# Mutating an antibody Fv against the phosphocarrier protein HPr

The starting design is an antibody Fv that sits across the helices of HPr from a Deltaproteobacteria bacterium, reaching a strand and the C-terminal tail. All structures and outcomes here are computed predictions, not experimental measurements.

Target sequence: MIVEETFEIVNEKGMHARAAGKVVALAKQFESEIYLIKDGNAVDAKSILEMMTLAAAKGSKVTVRAEGRDAQTAVAAIGAVIEDKFGEEA

Starting design: VH: EVQLQQSGAELVRPGASVKLSCTTSGFTFTDYYIHWVKQRPEQGLEWIGRLDAYDGSTKYDPKFQGKATITVDTSSNTAYLHLSSLTSEDTAVYYCDGDNYLLMRSYWGPGTSVTVSS VL: DIVMTQSPSSLTVTTGEKVTMTCKSSQSLLLVKSKANRLTWYQQKPGQSPKLLIYWGSFRASGVPDRFTGSGSGTDFTLSISGVQAEDLAVYYCQNKGRSSNTFGAGTKLELK

Folding the sequences together gives this model.
Amino acid sequence: MIVEETFEIVNEKGMHARAAGKVVALAKQFESEIYLIKDGNAVDAKSILEMMTLAAAKGSKVTVRAEGRDAQTAVAAIGAVIEDKFGEEA
Amino acid sequence: EVQLQQSGAELVRPGASVKLSCTTSGFTFTDYYIHWVKQRPEQGLEWIGRLDAYDGSTKYDPKFQGKATITVDTSSNTAYLHLSSLTSEDTAVYYCDGDNYLLMRSYWGPGTSVTVSS
Amino acid sequence: DIVMTQSPSSLTVTTGEKVTMTCKSSQSLLLVKSKANRLTWYQQKPGQSPKLLIYWGSFRASGVPDRFTGSGSGTDFTLSISGVQAEDLAVYYCQNKGRSSNTFGAGTKLELK
């Protein structure tokens, strides 16, 4: 099963190191392969090194793509974290 | 093994203050929020506030502003709840909840009983 | 402030029955794009601390049996237990677990005959 959805980065700091680390930790709980895609560049959501290269600032559009039997749940969970500003106030 | 240990029962007089502690182990402290939750005898749960253990920031329910203050000692992985100007309405069990939003995990301490009586 | 209203206040059932309980919020808890909801369910057994059951409205926490199902969206949420067991005797709480609001419902007490 392949699922993808596009989310906007809405927190002031964007996908900085702490936010990327949160996504990596969450993505590792899922069986599916998971990628974040920005401007045609795909990175492995389970790799902190790759995630750090994404450079997604506030206002960026990021597609979360998952492949596997838990793909729907994975995209929903990661999307919720993005939409909720990675738990940041601003 | 994840553990949250809370300080022992408190018996205090009206007008006094108390400092409750919540010491965590078995997880990376800075990855968690520490929530404080009040439960009066035979009543439901009330959220007091939270600590973000990463940067020390706090947030409170408006009705606990001025009543409760949350502090942290990161060297000992310990969060504190300070309650001031105690009244009988403050008699309750106070829980800490170690919440990891990202891992969809929530670990609760055993609670600390606070009894306010003259 | 977001008000969380749980119903019923108590249920008495026989082992093996299906139970449902509801939680209503005074404001939408929906994250429109992800379709997740800022809603958490807890179980509190007699004399114990609360335990996480459901996160984001429908995600079962690690170690929670499949008989527990969270559903609903926006303002109306349901916790269902299919095939209730003796160990499910508890009070169940919903919570709005948001950035600025973190209110609990009053709880639903599950009792067994």

Numbering runs sequentially along each chain and follows no antibody scheme. The light-chain loop CDR-L1 gathers around target Glu83, while light-chain Arg38 and Arg99 form salt bridges with target Asp84. On the heavy-chain side, CDR-H2 pairs charges with target Arg18 and Glu89, and CDR-H3 lies against the helix bearing target Lys22, Ala25 and Gln29.

Each variant is made from, and compared with, the best design so far, called the incumbent.

## Heavy-chain Tyr101Asn

If heavy-chain Tyr101Asn is adopted, is it worth keeping?

Result: No, predicted binding declines. The tyrosine in CDR-H3 hydrogen-bonds to target Asp84, which asparagine only grazes. Asparagine can donate hydrogen bonds too, but it is probably too short to do so here. Tyrosine stays.

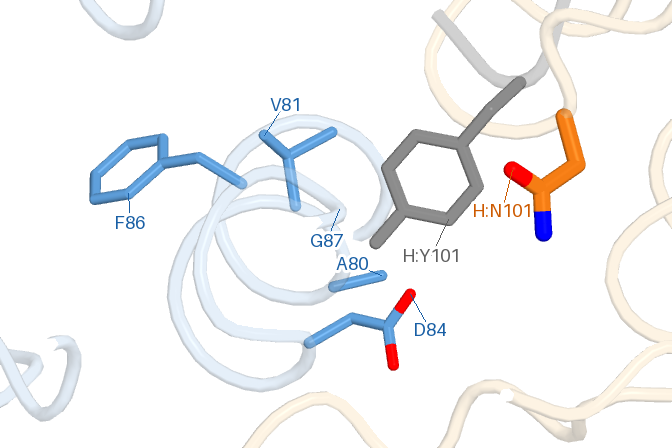
Heavy-chain Tyr101Asn, with the old side chain in gray, the new one in orange, and target residues including Asp84, Phe86 and Gly87 in blue. Throughout, dashed lines are the polar contacts of just the one model drawn; the text counts only contacts that most of the models share.

## Heavy-chain Leu102Trp

Consider heavy-chain Leu102Trp: is it worth making?

Result: Probably, yes; a gain in binding is predicted. Both side chains rest against target Lys22 and Val81, and the broad indole ring may cover their nonpolar carbons more fully. Nearby, heavy-chain Tyr101 moves its hydrogen bond from target Asp84 to the backbone of target Phe86, and heavy-chain Leu103 loses a backbone hydrogen bond to target Gln29. This variant becomes the incumbent.

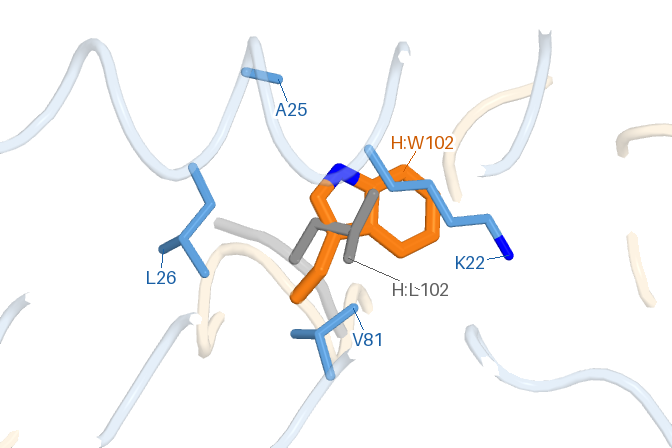
Heavy-chain Leu102Trp beside target Lys22, Ala25, Leu26 and Val81.

## Light-chain Ala36Leu

Does light-chain Ala36Leu improve or worsen binding?

Result: It improves predicted binding. The CDR-L1 alanine scarcely reaches target Ala80, whereas leucine lies against both target Ala76 and Ala80. These alanines, a helical turn apart, offer a low nonpolar surface, and the longer side chain plausibly fills the space above it. The mutation is carried forward alongside heavy-chain Trp102.

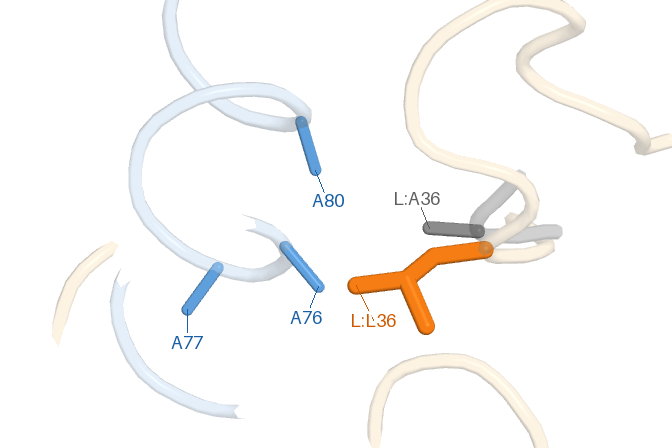
Light-chain Ala36Leu with target Ala76, Ala77 and Ala80.

## Heavy-chain Tyr101Pro

True or false: heavy-chain Tyr101Pro costs the antibody some binding.

Result: True, the model predicts a loss. In the incumbent, this tyrosine hydrogen-bonds to target Lys22 and to the backbone of target Phe86 and Gly87, while also leaning on the latter two. Proline makes no lasting contact. Together with the asparagine result, this suggests that the position needs tyrosine's reach and polar tip. The incumbent stands.

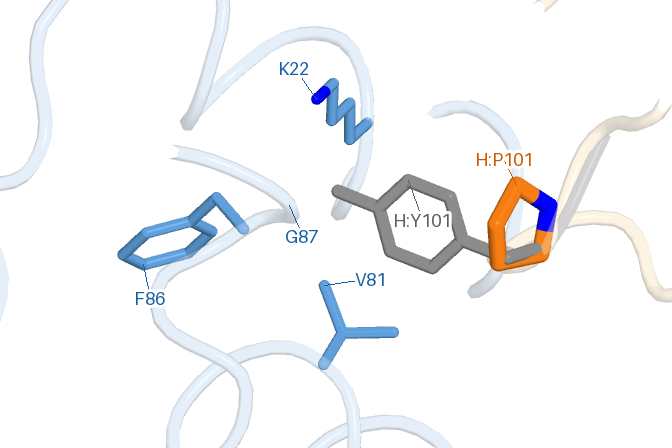
Heavy-chain Tyr101Pro near target Lys22, Val81, Phe86 and Gly87.

## Light-chain Ser34Pro

Is the light-chain Ser34Pro variant predicted to be the better binder?

Result: No, it is predicted to be far worse. The serine nestles against target Gly79 and Ala80 and hydrogen-bonds to target Glu83 through both its backbone and its side chain. The variant cannot be placed reliably on HPr, so its contacts are unknown. A likely cause is that proline has neither a hydroxyl nor a backbone NH to donate. Serine is retained.

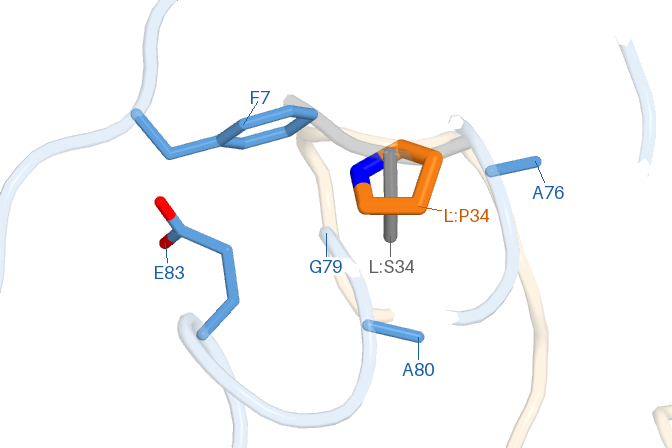
Light-chain Ser34Pro with target residues including Gly79, Ala80 and Glu83.

## Heavy-chain Leu103Pro

Is the effect of heavy-chain Leu103Pro on affinity enhancing, neutral or detrimental?

Result: Strongly detrimental, by prediction. Leucine rests on target Ala25 and Gln29, while proline finds no stable partner. Its heavy-chain neighbours Tyr101 and Trp102 both let go of target Lys22, although heavy-chain Tyr33 gains a hydrogen bond to it. Proline's constrained backbone may reshape CDR-H3, spreading the damage beyond one side chain. The mutation is dropped.

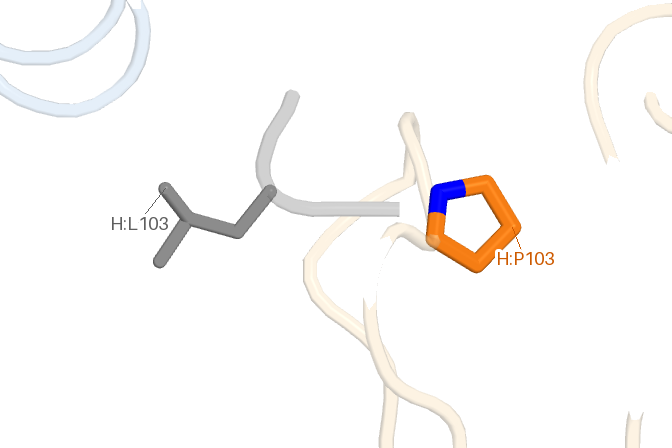
Heavy-chain Leu103Pro, with the old binder superimposed on the new pose and no target residue near enough to draw.

## Light-chain Ser34Glu

Would light-chain Ser34Glu be worth keeping for binding?

Result: No, predicted binding falls sharply. The model settles on no dependable arrangement of the complex. Serine donates a side-chain hydrogen bond to target Glu83, whereas glutamate would bring a second negative charge and more bulk. Repulsion, crowding or both may be responsible, and the incumbent is unchanged.

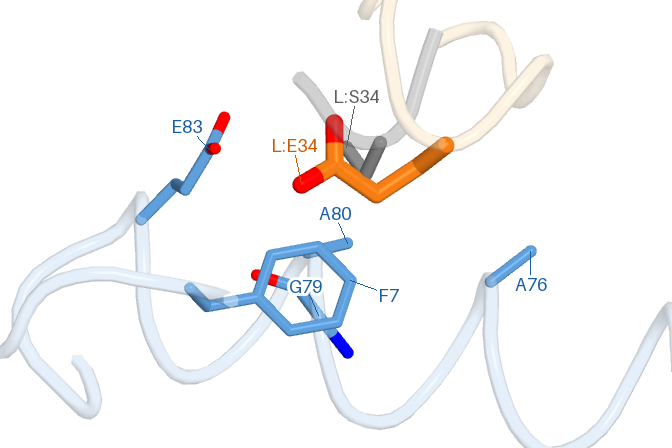
Light-chain Ser34Glu near target Phe7, Gly79, Ala80 and Glu83.

## Heavy-chain Leu103Phe

What about heavy-chain Leu103Phe: is it worthwhile?

Result: Probably not; binding is predicted to fall. Phenylalanine meets target Leu26 in place of leucine's partners, target Ala25 and Gln29. Heavy-chain Tyr101 also gives up its hydrogen bonds to target Lys22 and Phe86. New contacts, including a salt bridge from heavy-chain Asp55 to target Arg18, do not make up the difference. Both side chains are hydrophobic, so shape seems to matter here. Leucine stays.

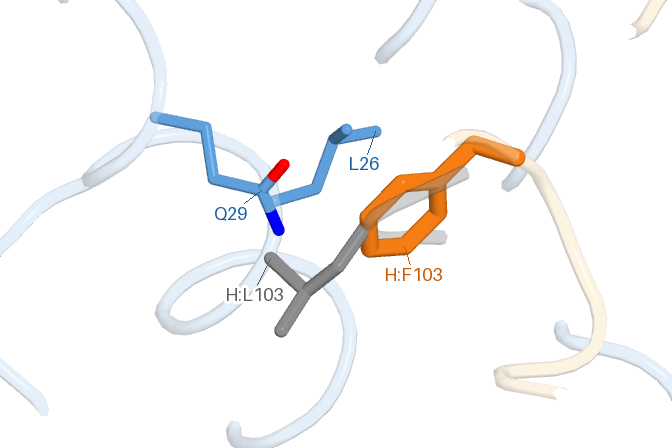
Heavy-chain Leu103Phe with target Leu26 and Gln29, the old binder overlaid on the new pose.

## Heavy-chain Tyr54Arg

Does heavy-chain Tyr54Arg strengthen or weaken binding to HPr?

Result: It greatly weakens modelled binding. The CDR-H2 tyrosine lies against target Arg18, and an aromatic ring is generally a good neighbour for a positive charge. The new arginine still touches that residue but brings like charges together, which probably explains much of the decline. Heavy-chain Tyr101 also loses its hydrogen bond to target Lys22. The incumbent remains.

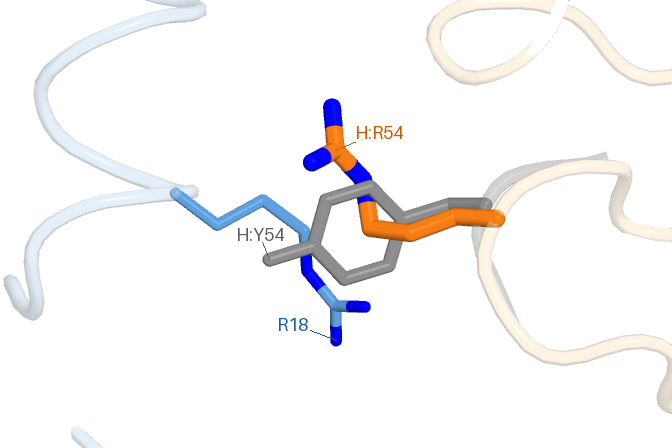
Heavy-chain Tyr54Arg beside target Arg18.

## Heavy-chain Leu103Gly

True or false: heavy-chain Leu103Gly gives up some binding to the target.

Result: True, computed binding drops. With no side chain, glycine cannot replace leucine's contacts with target Ala25 and Gln29. Heavy-chain Met104 picks up target Phe30, but heavy-chain Tyr101 loses its hydrogen bonds to target Lys22 and Phe86, as it does in the Leu103Pro and Leu103Phe variants. The leucine may therefore help position the whole loop, and it is kept.

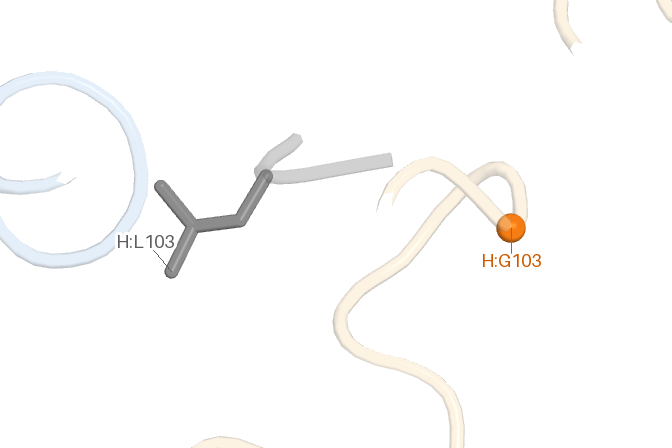
Heavy-chain Leu103Gly, with the old binder laid over the new pose and no target residue within drawing range.

## Light-chain Ser34Tyr

Is the light-chain Ser34Tyr variant expected to bind better than the incumbent?

Result: No, it is expected to bind much worse. No trustworthy pose emerges from which to read new contacts. Tyrosine keeps a hydroxyl but carries it at the end of a large ring, probably too far out to reproduce serine's bond to target Glu83. The ring may also crowd target Gly79 and Ala80. Serine stays.

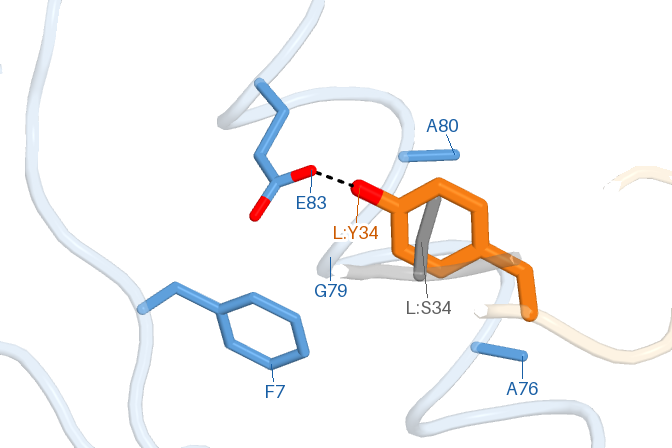
Light-chain Ser34Tyr with target Ala76, Gly79, Ala80 and Glu83.

## Light-chain Lys33Leu

How should light-chain Lys33Leu be classed for affinity: enhancing, neutral or detrimental?

Result: Detrimental, according to the model. Lysine lies along target Glu5 and Phe7 on the strand and forms a salt bridge with the glutamate. Leucine preserves the contact with target Phe7 and the backbone hydrogen bond to target Glu83, and also presses against the latter, but it loses target Glu5 altogether. The missing charge pair is the likeliest cause, and lysine is retained.

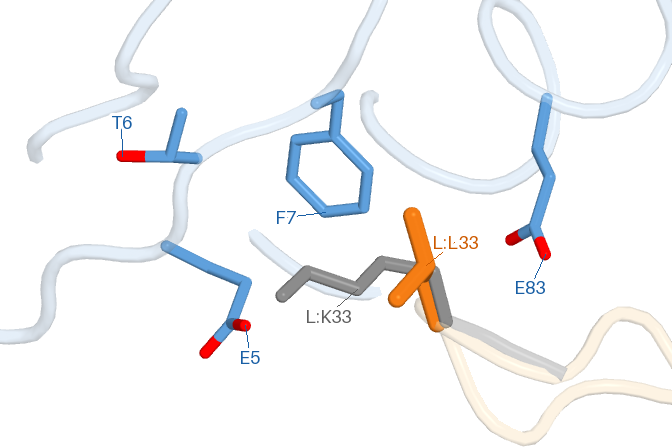
Light-chain Lys33Leu near target Glu5, Thr6, Phe7 and Glu83.

## Light-chain Phe59His

If light-chain Phe59His is introduced, does it earn a place?

Result: No, binding is predicted to decline. The CDR-L2 phenylalanine covers target Thr73 and Ala77, while histidine holds no consistent contact. Its more polar ring may be a poorer match for their methyl groups. Contacts shift across the interface too, with heavy-chain Tyr101 losing hydrogen bonds to target Lys22, Phe86 and Gly87, so the cause may not be purely local. The incumbent stands.

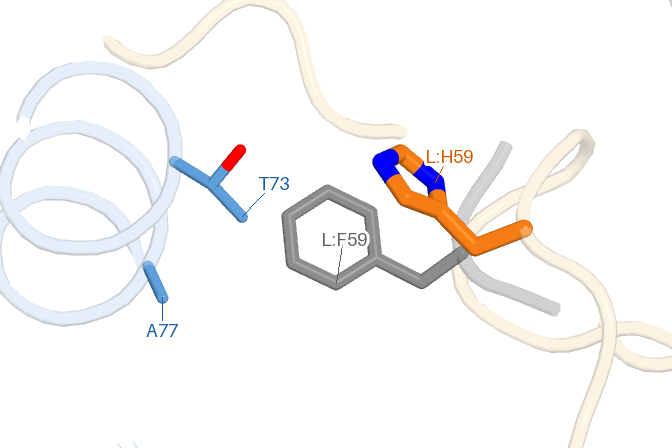
Light-chain Phe59His beside target Thr73 and Ala77.

## Light-chain Ser34Trp

Take light-chain Ser34Trp: is it worth adopting?

Result: Probably not; a large fall in binding is predicted. As with proline, glutamate and tyrosine here, the model cannot dock the variant with confidence. Taken together, these results suggest a tight site over target Gly79 and Ala80, suited to a small residue that can donate hydrogen bonds to target Glu83. The mutation is set aside.

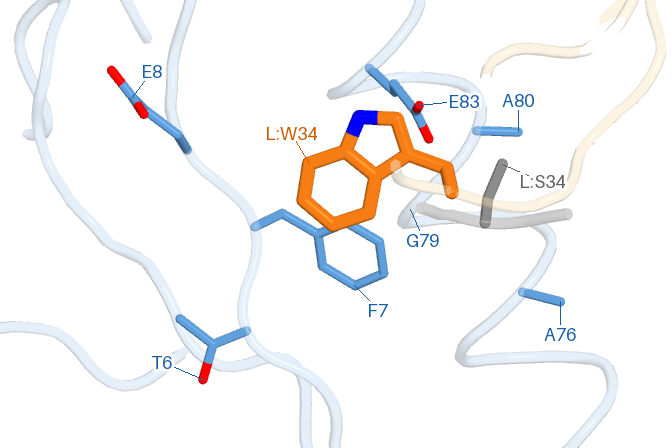
Light-chain Ser34Trp, superimposed on the earlier design's pose, with target residues including Phe7, Gly79, Ala80 and Glu83.

## Light-chain Phe59Leu

Does light-chain Phe59Leu help or hinder binding?

Result: It helps, the model predicts. Leucine keeps phenylalanine's contact with target Thr73 but not the one with target Ala77, and light-chain Leu31 comes away from target Asp84. These contacts do not explain the gain. Set beside the histidine result, it suggests that the position favors a nonpolar side chain and needs no ring. This variant becomes the incumbent.

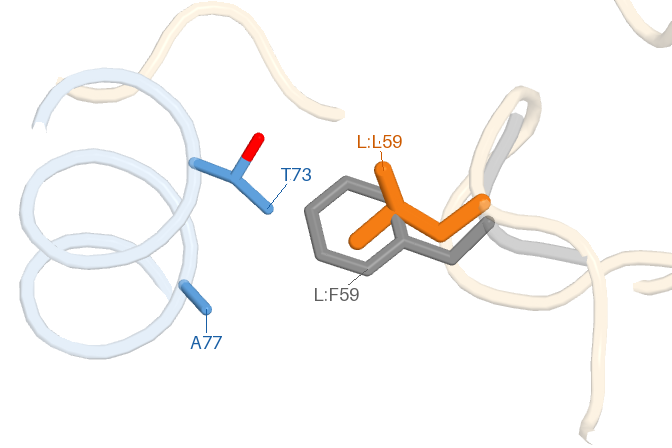
Light-chain Phe59Leu beside target Thr73 and Ala77.

## Heavy-chain Trp102His

True or false: heavy-chain Trp102His sacrifices some binding to HPr.

Result: True, weaker binding is predicted. In the incumbent, tryptophan rests on target Lys22, whereas histidine only brushes target Leu26 and Asp84. Heavy-chain Tyr101 loses its hydrogen bond to that lysine as well. Since tryptophan outperforms both leucine and histidine, a large, mostly nonpolar surface appears to be what counts. Tryptophan stays.

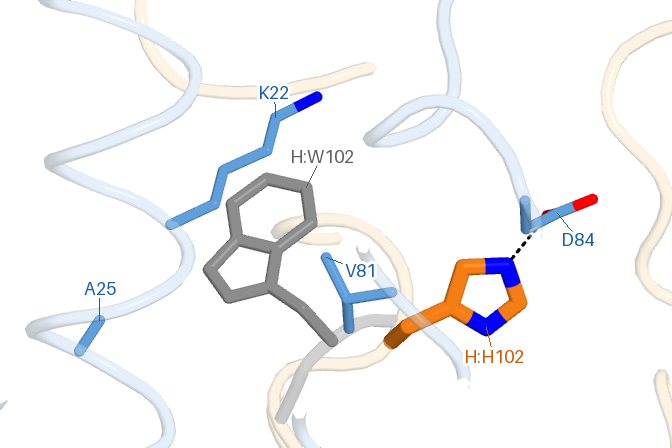
Heavy-chain Trp102His with target Lys22, Ala25, Val81 and Asp84.

## Light-chain Trp56Phe

Is the light-chain Trp56Phe variant predicted to be the stronger binder?

Result: No, it is predicted to be far weaker. The CDR-L2 tryptophan spans target Ala80 and Asp84, but phenylalanine reaches only the alanine. Heavy-chain Trp102 and light-chain Leu31 gain contact with target Asp84, while heavy-chain Tyr101 loses its hydrogen bonds to target Lys22 and Phe86. The larger ring may brace the interface in a way the smaller one cannot. The incumbent is kept.

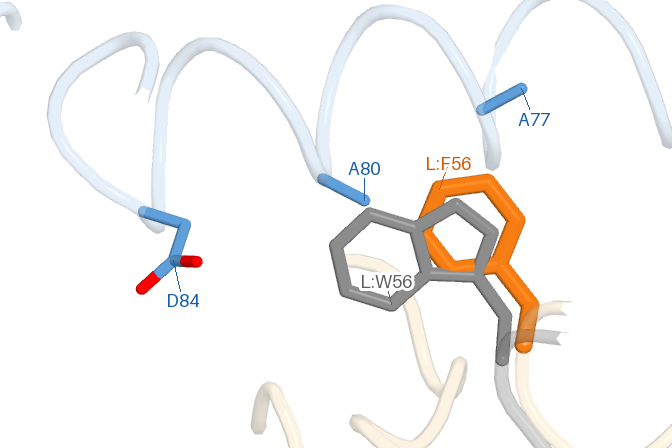
Light-chain Trp56Phe near target Ala77, Ala80 and Asp84.

## The final design: heavy-chain Leu102Trp with light-chain Ala36Leu and Phe59Leu

The best design overall carries these three mutations. It is predicted to bind far better than the starting design, and its interface is modelled with confidence.

Final design: VH: EVQLQQSGAELVRPGASVKLSCTTSGFTFTDYYIHWVKQRPEQGLEWIGRLDAYDGSTKYDPKFQGKATITVDTSSNTAYLHLSSLTSEDTAVYYCDGDNYWLMRSYWGPGTSVTVSS VL: DIVMTQSPSSLTVTTGEKVTMTCKSSQSLLLVKSKLNRLTWYQQKPGQSPKLLIYWGSLRASGVPDRFTGSGSGTDFTLSISGVQAEDLAVYYCQNKGRSSNTFGAGTKLELK

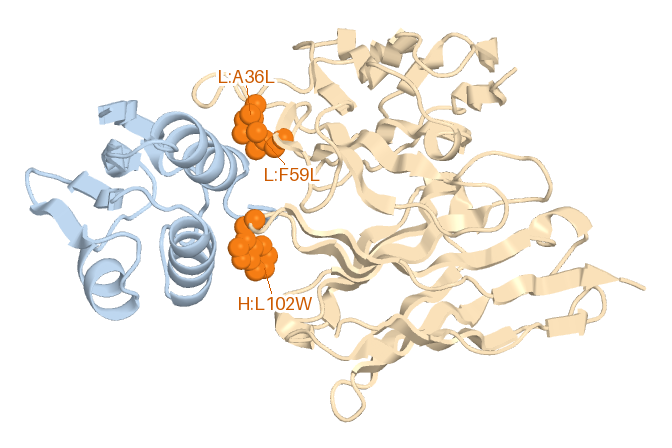
The whole final complex, with HPr in pale blue, the antibody in pale orange and the side chains that differ from the start as orange spheres.

## What HPr wants from a binder

Around target Glu83, the predictions favor a close-fitting loop of hydrogen-bond donors. Light-chain position 34 is best left as a small serine, and light-chain position 33 as a lysine that can pair with target Glu5. Along the same target helix they favor nonpolar cover, with light-chain Leu59 on target Thr73, light-chain Leu36 on target Ala76 and Ala80, and the full indole of light-chain Trp56 across target Ala80 and Asp84.

In heavy-chain CDR-H3, they favor Tyr101 to link target Lys22 with the backbone of HPr's tail, a broad Trp102 against that lysine, and a branched Leu103 on target Ala25 and Gln29. Target Arg18 is suited by the aromatic ring of heavy-chain Tyr54. Salt bridges to target Arg18, Asp84 and Glu89 appear in both the starting and final designs, though no variant tests them directly.

The predictions argue against proline at the tested loop positions, bulk or negative charge in place of light-chain Ser34, positive charge beside target Arg18, and histidine at light-chain position 59 or heavy-chain position 102. They also favor judging size site by site, since trimming an aromatic side chain improves predicted binding at light-chain position 59 and greatly reduces it at light-chain position 56.